Design review of an antibody Fv against a DUF1566 protein

The target was a DUF1566 domain-containing protein from Parabacteroides leei.

Target sequence: MSIKYQVMRANLGAATNWASAWKACKAYKGEGGNEGDWRLPTQRELLMIWILYPQLIGKGGFTTYSTNYYWSSSEYSANLAWNMLFINGFASSTSKTSSYYVRCIRDL

Starting heavy and light variable domains: VH: EVQLVESGGGLVQPGGSLRLSCAASEFTFSIYSMSWVRQAPGKGLEWVSVIFVQGLTKYADSVKGRFTISRDNSKNTLYLQMNSLRAEDTGVYYCARHSQPRLEYWGQGTLVTVSS VL: DIQMTQSPSSLSASVGDRVTITCQASQDIGKFVNWYQQKPGKAPKLLIFDATSLQTGVPSRFSASGSGTDFTFTISSLQPEDIATYYCHQSMDWPTTFGQGTRLEIK

Backbone model:
């Protein structure tokens, strides 16, 4: 089974706002990627990661997603963007100024 | 004010089918995950099923394979198709809106009675 | 599945009494517990979420505490309108589950 994406093995720094989350992913250079390779997952991609989570954790080298909220790249409105409460896979739209965790992906 | 109104309950024989509806108003329906929760007469609350905003569905083991949750965002309506009904499915069925992860708003319920 | 064990199953108290209901989860659920009130013939109403947070419009006599596996719900001074069945609910994992309920009556 091949996966079309690489998911970061750990959170990227501390919780941050949505604009900074985008910038942080664009700037990330780790795990065999170059600057500009990484991005926030869309809301559907984040859900897929949640569905596949048991397989990811079983591979080793991945830190668990926390019981906290994670940013997606999906925008709802000028002031709101989608996040996910990772423990149970629920999405909500909240203020782009909220501080949430970031775990980037890159296309392979 | 958020409003959820269930309908479609009634009396049905074991093995029969019913389709429940939940009409939603006064909020943007399409951006919330929705659940069905039931309550047998004189008993506690039992979660039945959820549909996520993304469309993923999950079911309690007691109804899996027999019940199907769905939604029509253009009609602001949540559905529960109940097939192969059993006496133990008797109860009041509530639709409820998640405000991640809690069940913040509930309808008034519709009664389903499964009896010979 | 996560079991929620609620106690007592019923209790009677006088107006003005302090009422305490407990709930125990079969595994660590952090703060993912919610409390609902259900009056006879009515739908459940959310009172408290995330273990301690009071829902908008809920009177301050209602409170709750706990994390992990042990949770407590309190009515500081019981009022006649508080006659109801109260449920705890874990919202951490699927299937999401409720306690069996506590029926509260006025003496």
């Amino acid at each position: 089974m091949s996966i079309k994406y690489q998911v970061m093995r750990a959170n990227l720094g501390a919780a941050t706002n949505w604009a900074s989350a985008w910038k942080a992913c664009k700037a990330y250079k780790g795990e065999g990627g170059n600057e500009g390779d990484w991005r926030l997952p869309t809301q559907r991609e984040l859900l897929m990661i949640w569905i596949l989570y048991p397989q990811l954790i079983g591979k080793g080298g991945f830190t668990t997603y926390s019981t906290n909220y994670y940013w997606s790249s999906s925008e709802y409105s000028a002031n709101l963007a989608w996040n996910m409460l990772f423990i149970n896979g629920f999405a909500s739209s909240t203020s782009k100024t909220s501080s949430y965790y970031v775990r980037c992906i890159r296309d392979l | 004010e958020v409003q959820l109104v269930e309908s479609g309950g009634g009396l049905v024989q074991p093995g029969g089918s019913l389709r429940l509806s939940c009409a939603a108003s006064e909020f943007t329906f399409s951006i919330y995950s929705m659940s069905w929760v039931r309550q047998a007469p004189g008993k506690g609350l039992e979660w039945v099923s959820v549909i996520f905003v993304q469309g993923l569905t999950k079911y309690a083991d007691s109804v899996k394979g027999r019940f199907t949750i769905s939604r029509d965002n253009s009609k602001n309506t949540l559905y529960l198709q109940m097939n192969s009904l059993r006496a133990e499915d008797t109860g009041v069925y509530y639709c409820a809106r998640h405000s991640q992860p809690r069940l913040e708003y509930w309808g008034q319920g519709t009664l389903v009675t499964v009896s010979s | 599945d996560i079991q929620m064990t609620q106690s007592p199953s019923s209790l009677s108290a006088s107006v003005g009494d302090r009422v305490t209901i407990t709930c125990q989860a079969s595994q660590d659920i952090g703060k993912f517990v919610n409390w609902y009130q259900q009056k006879p013939g009515k739908a459940p109403k959310l009172l408290i979420f995330d273990a301690t947070s009071l829902q908008t419009g809920v009177p301050s006599r209602f409170s709750a505490s706990g994390s992990g596996t042990d949770f407590t719900f309190t009515i500081s001074s019981l009022q006649p309108e508080d006659i109801a069945t109260y449920y705890c609910h874990q919202s951490m994992d699927w299937p999401t589950t409720f306690g069996q309920g506590t029926r509260l009556e006025i003496k």

The site lay around the strand from Gly89 to Ser93, the preceding loop residues Ile87 and Asn88, and a neighboring strand carrying Trp82 and Leu85. Beside these was a helical patch of Leu47, Trp50 and Ile51. Target residues appear without a prefix, while antibody residues carry H: or L: and are numbered sequentially along each chain. Every binding outcome came from a predicted interface, so neither structures nor outcomes were measured.

The first candidate put tyrosine in place of L:Trp94, a CDR-L3 residue that lay against Asn88 and Phe90 and hydrogen-bonded to the Asn88 backbone. Set against the starting design, which served as the template, it was predicted to be a far weaker binder. No reliable pose emerged, so a need for the broader indole ring in this setting was only a guess.

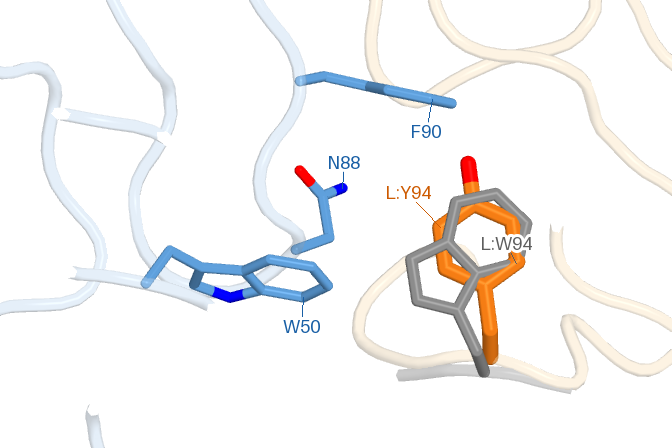
Tyrosine (orange) in place of L:Trp94 (gray), overlaid on the template's pose beside target residues Trp50, Asn88 and Phe90 (blue). Throughout, dashed lines are the polar contacts of just the one model drawn; some don't hold up in repeat predictions, and the text doesn't count them.

The next candidate combined tryptophan in place of H:Phe52, proline in place of L:Phe32 and leucine in place of L:Trp94. H:Phe52, in CDR-H2, had touched Leu47, Trp50, Gly89 and Phe90, and L:Phe32, in CDR-L1, had touched Thr67, Leu85 and Ile87. The candidate was computed to bind far less strongly than the template. It could not be placed with confidence, and with three aromatic side chains changed together, none could be singled out.

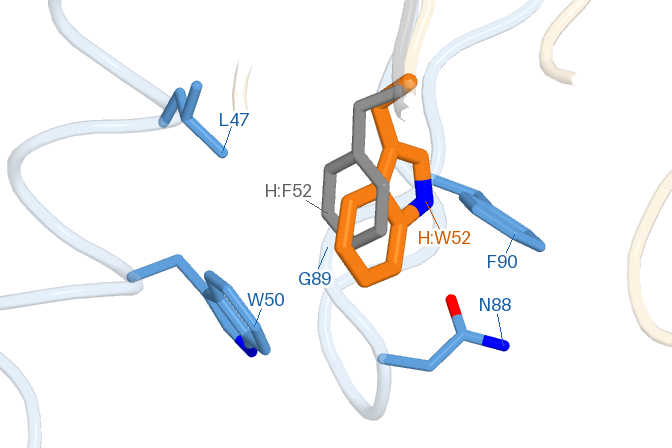
Tryptophan in place of H:Phe52, overlaid on the template's pose near Leu47, Trp50 and Phe90.

Leucine in place of H:Phe52 came with phenylalanine in place of L:Trp94 and histidine in place of L:Gln55. Both old rings had met Phe90, while the CDR-L2 glutamine had no steady contact. Modeling suggested that the binder roughly retained its affinity, and the template stood. H:Leu52 touched only Phe90, and L:Phe94 kept its packing without the hydrogen bond. A new bond from H:Gln54 to the Gly89 backbone may have helped offset the losses.

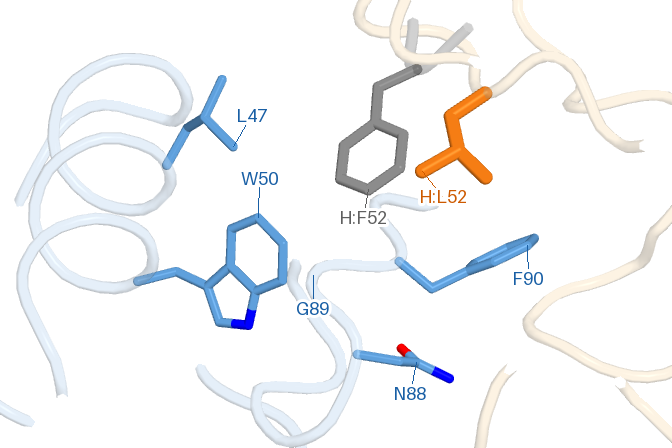
Leucine in place of H:Phe52, with Leu47, Trp50, Gly89 and Phe90.

Phenylalanine was tried in place of H:Leu56, which rested on Leu47 from CDR-H2. Following this replacement, predicted binding was enhanced, and the candidate became the template. The ring lay against Trp50 and Ile51, while H:Lys58 lost contact with Trp50. A broad aromatic face probably covered this hydrophobic helical patch better than leucine had.

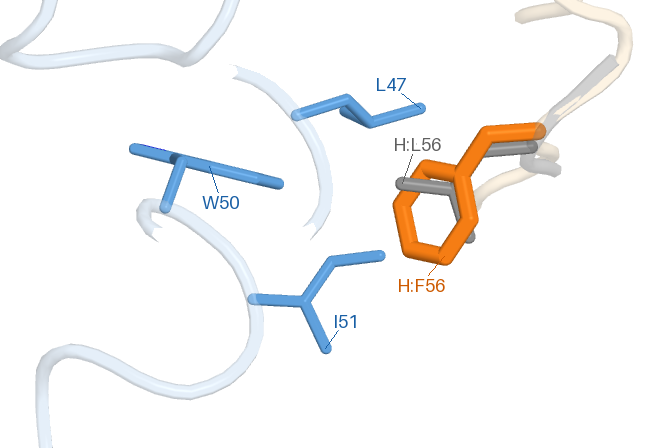
Phenylalanine in place of H:Leu56, with Leu47, Trp50 and Ile51.

Glutamate went in place of H:Ser99, a CDR-H3 residue without a steady target contact. The candidate was modeled as about equivalent to the template and was not kept. The glutamate found no partner either, which probably left its charge with little effect.

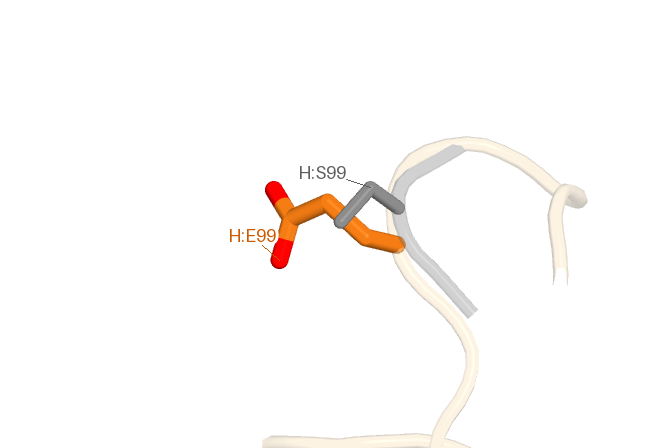
Glutamate in place of H:Ser99.

Leucine was put in place of L:Asp93, which sat in CDR-L3 without consistently touching the target. This candidate was predicted to bind more strongly and became the template. The leucine reached Ile87, whose hydrocarbon side chain presumably suited a nonpolar neighbor better than a carboxylate.

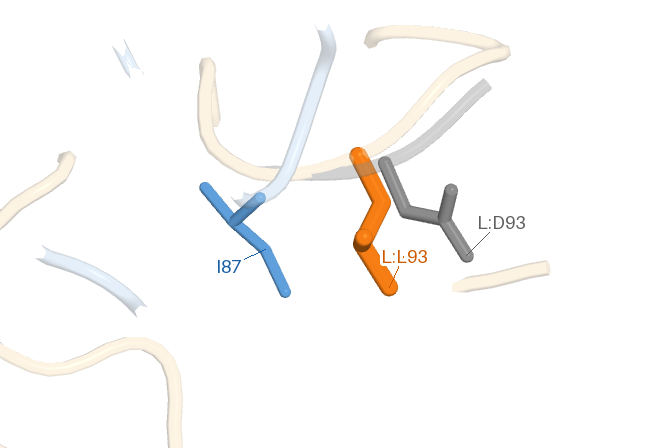
Leucine in place of L:Asp93, with Ile87.

Isoleucine in place of H:Leu103 altered a CDR-H3 position off the contact surface. Modeling indicated that affinity stayed about level, so the template was unchanged. The isoleucine also stayed clear of the target, and a lost contact between H:Gln54 and Arg44 apparently mattered little.

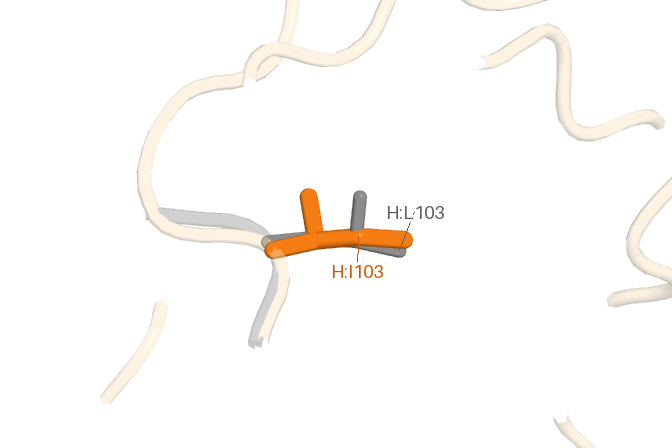
Isoleucine in place of H:Leu103.

Leucine in place of H:Phe52 was then tried alone, in a template where the ring touched Leu47 and Gly89. Predicted binding was reduced, and the candidate was set aside. The leucine met Phe90 instead. H:Gln54 gained a hydrogen bond to the Gly89 backbone but left Gln43 and Arg44, and H:Phe56 left Ile51. Here, gains along the strand seemingly failed to repay a looser hold on the helical patch.

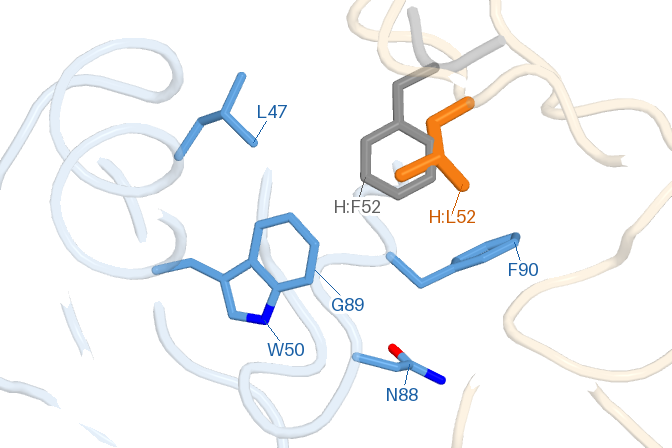
Leucine in place of H:Phe52, near Leu47, Gly89 and Phe90.

Threonine went in place of L:Ser91, whose backbone hydrogen-bonded to Asn88 from CDR-L3. Compared with the template, the candidate was a roughly equivalent binder in the prediction, and serine stayed. The bond persisted, as was reasonable for an interaction made by the main chain.

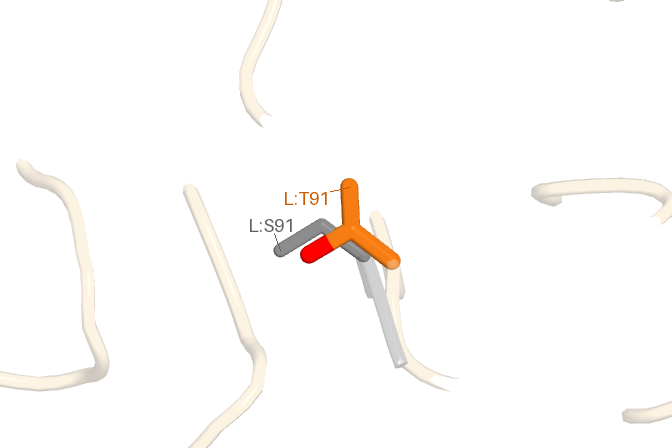
Threonine in place of L:Ser91.

Isoleucine was tried in place of H:Val53, the CDR-H2 residue against Trp82. The candidate was computed to bind about as strongly as the template and was not adopted. Isoleucine met the same tryptophan, and its extra carbon apparently added nothing useful.

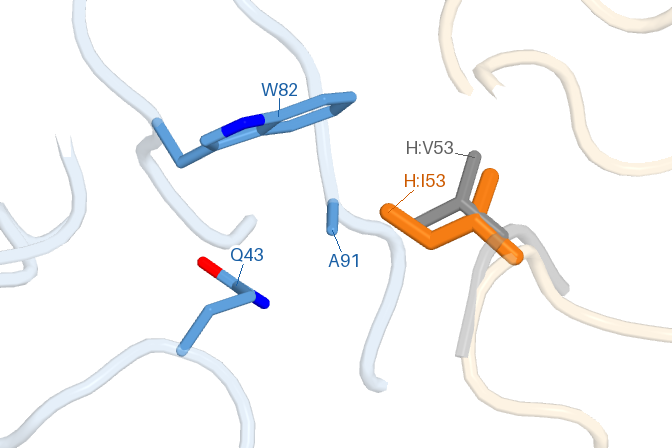
Isoleucine in place of H:Val53, with Gln43, Trp82 and Ala91.

Glutamate was put in place of H:Ser33, which lay against Phe90 from CDR-H1. Modeling suggested a large loss of affinity, and the template stood. There was no dependable pose to inspect, but a longer, charged side chain plausibly fitted poorly so close to a nonpolar ring.

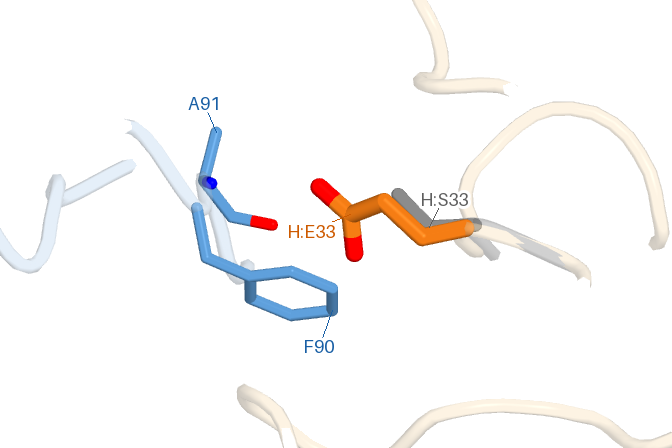
Glutamate in place of H:Ser33, overlaid on the template's pose beside Phe90 and Ala91.

Alanine went in place of H:Phe56, the ring on Trp50 and Ile51. Following the replacement, predicted binding was greatly reduced, and phenylalanine stayed. Alanine only grazed Leu47, although H:Lys58 returned to Trp50. The order of alanine, leucine and phenylalanine suggested that this position rewarded increasing hydrophobic coverage.

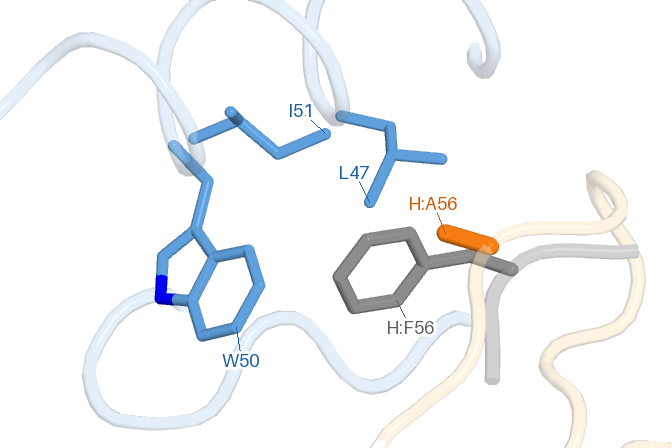
Alanine in place of H:Phe56, with Leu47, Trp50 and Ile51.

Tyrosine was tried in place of L:Met92, a CDR-L3 residue that touched Ile87 and hydrogen-bonded through its backbone to Asn88. Set against the template, the candidate was a weaker predicted binder and was dropped. Tyrosine kept Ile87 but lost the bond, while L:Phe32 left Thr67 and H:Gln54 left Gln43. The rigid ring may have shifted a loop that flexible methionine allowed to settle.

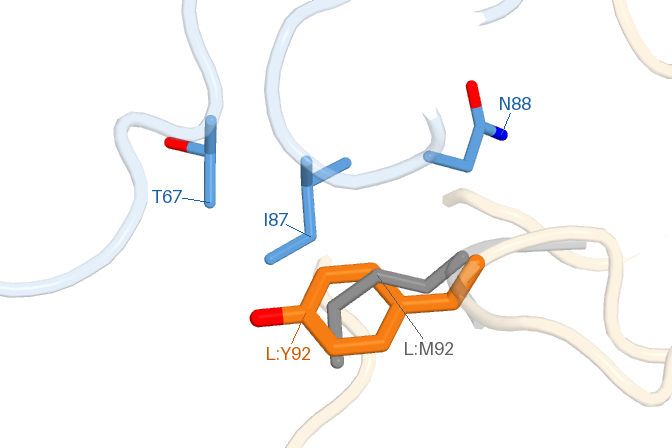
Tyrosine in place of L:Met92, with Thr67, Ile87 and Asn88.

Another candidate joined leucine in place of H:Phe52, isoleucine in place of H:Leu103 and leucine in place of L:Thr96 in CDR-L3. Of the old residues, only the phenylalanine had steadily touched the target, at Leu47 and Gly89. The candidate was predicted to bind more strongly, and all three replacements entered the template. H:Leu52 lay on Gly89 and Phe90, H:Val53 reached Ala91, and H:Gln54 bonded to the Gly89 backbone, this time with H:Phe56 still on Ile51. Neither H:Ile103 nor L:Leu96 made a steady contact. Since neither heavy-chain replacement had helped alone, altered packing within the antibody was a possible explanation, but L:Leu96 was never tested separately.

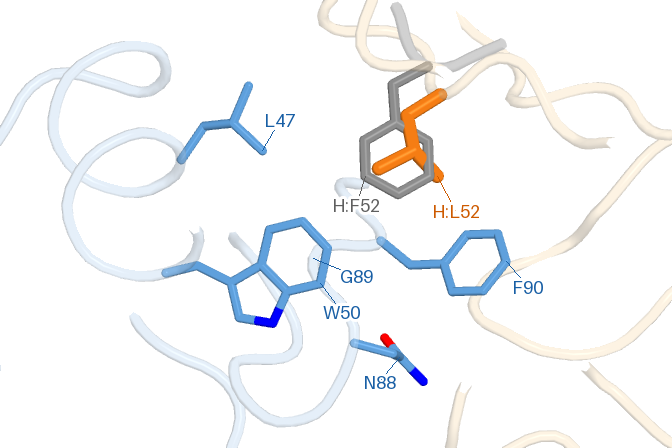
Leucine in place of H:Phe52, beside Leu47, Trp50, Gly89 and Phe90.

Phenylalanine in place of H:His98 in CDR-H3 came with valine in place of L:Phe32 and tyrosine in place of L:Leu93. The histidine had touched Phe90, L:Phe32 had touched Thr67 and Leu85, and the leucine had touched Ile87. Modeling suggested that the binder lost much affinity, and the template was kept. H:Phe98 and L:Tyr93 held the same partners, but L:Val32 had none, and H:Gln100 lost Tyr69 and a hydrogen bond to Asn83. Valine may have been too short, though any of the replacements could have contributed.

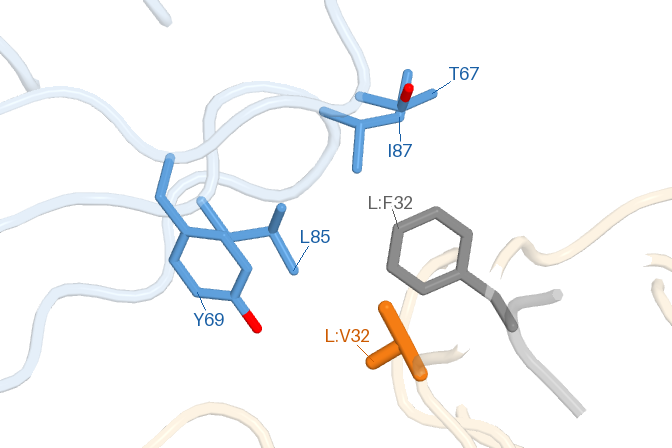
Valine in place of L:Phe32, with Thr67, Tyr69, Leu85 and Ile87.

Glutamate in place of H:Ser99 was combined with leucine in place of L:Val33 in CDR-L1 and tyrosine in place of L:Trp94. Only the tryptophan had engaged the target, touching Trp50, Asn88 and Phe90 and bonding to the Asn88 backbone. Predicted binding was essentially unaltered, and the template stood. Tyrosine reproduced those interactions, H:Glu99 brushed Ser92, and L:Leu33 stayed clear. H:Val50 and L:Leu96 now reached Phe90, so changed surroundings may explain why tyrosine was tolerated here and not in the starting design.

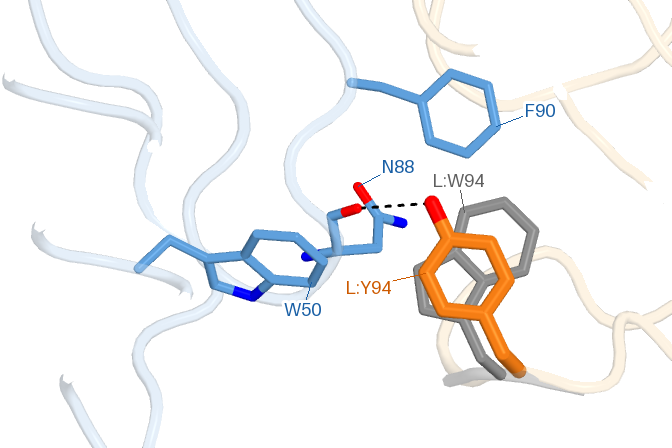
Tyrosine in place of L:Trp94, with Trp50, Asn88 and Phe90.

The best design overall carried H:Leu52, H:Phe56, H:Ile103, L:Leu93 and L:Leu96. It had a confidently modeled interface and was predicted to bind far better than the starting design.

Final sequence: VH: EVQLVESGGGLVQPGGSLRLSCAASEFTFSIYSMSWVRQAPGKGLEWVSVILVQGFTKYADSVKGRFTISRDNSKNTLYLQMNSLRAEDTGVYYCARHSQPRIEYWGQGTLVTVSS VL: DIQMTQSPSSLSASVGDRVTITCQASQDIGKFVNWYQQKPGKAPKLLIFDATSLQTGVPSRFSASGSGTDFTFTISSLQPEDIATYYCHQSMLWPLTFGQGTRLEIK

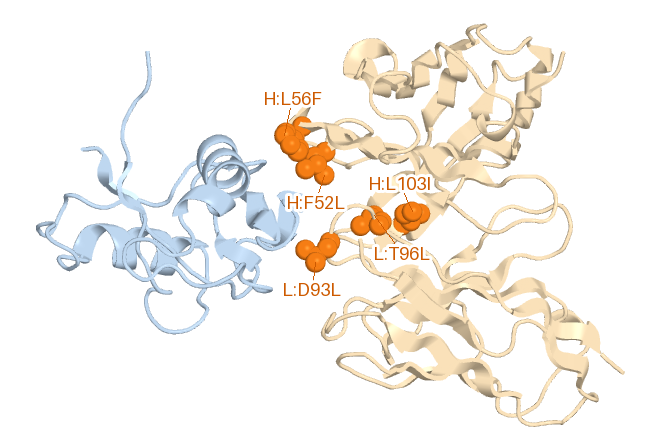
The whole final complex, with the target pale blue, the binder pale orange and side chains that differ from the start as orange spheres.

The predictions favored hydrophobic cover on both flanks of Phe90: an aromatic ring at H:56 for Trp50 and Ile51, and leucine over aspartate at L:93 for Ile87. Against Phe90 itself, they favored a small, uncharged residue at H:33 and an aromatic one at L:94, where tryptophan was safest. Leucine at H:52 was favored only in combination with H:Ile103 and L:Leu96.

The best model also kept H:His98 on Phe90, L:Phe32 on Thr67 and Leu85, and a branched aliphatic residue at H:53 on Trp82, along with hydrogen bonds from H:Gln54 and H:Gln100 to the strands and from CDR-L3 to Asn88. The predictions argued against glutamate at H:33, alanine at H:56 and tyrosine at L:92, and less directly against giving up the ring at L:32. Single replacements away from the contact surface offered no predicted gain.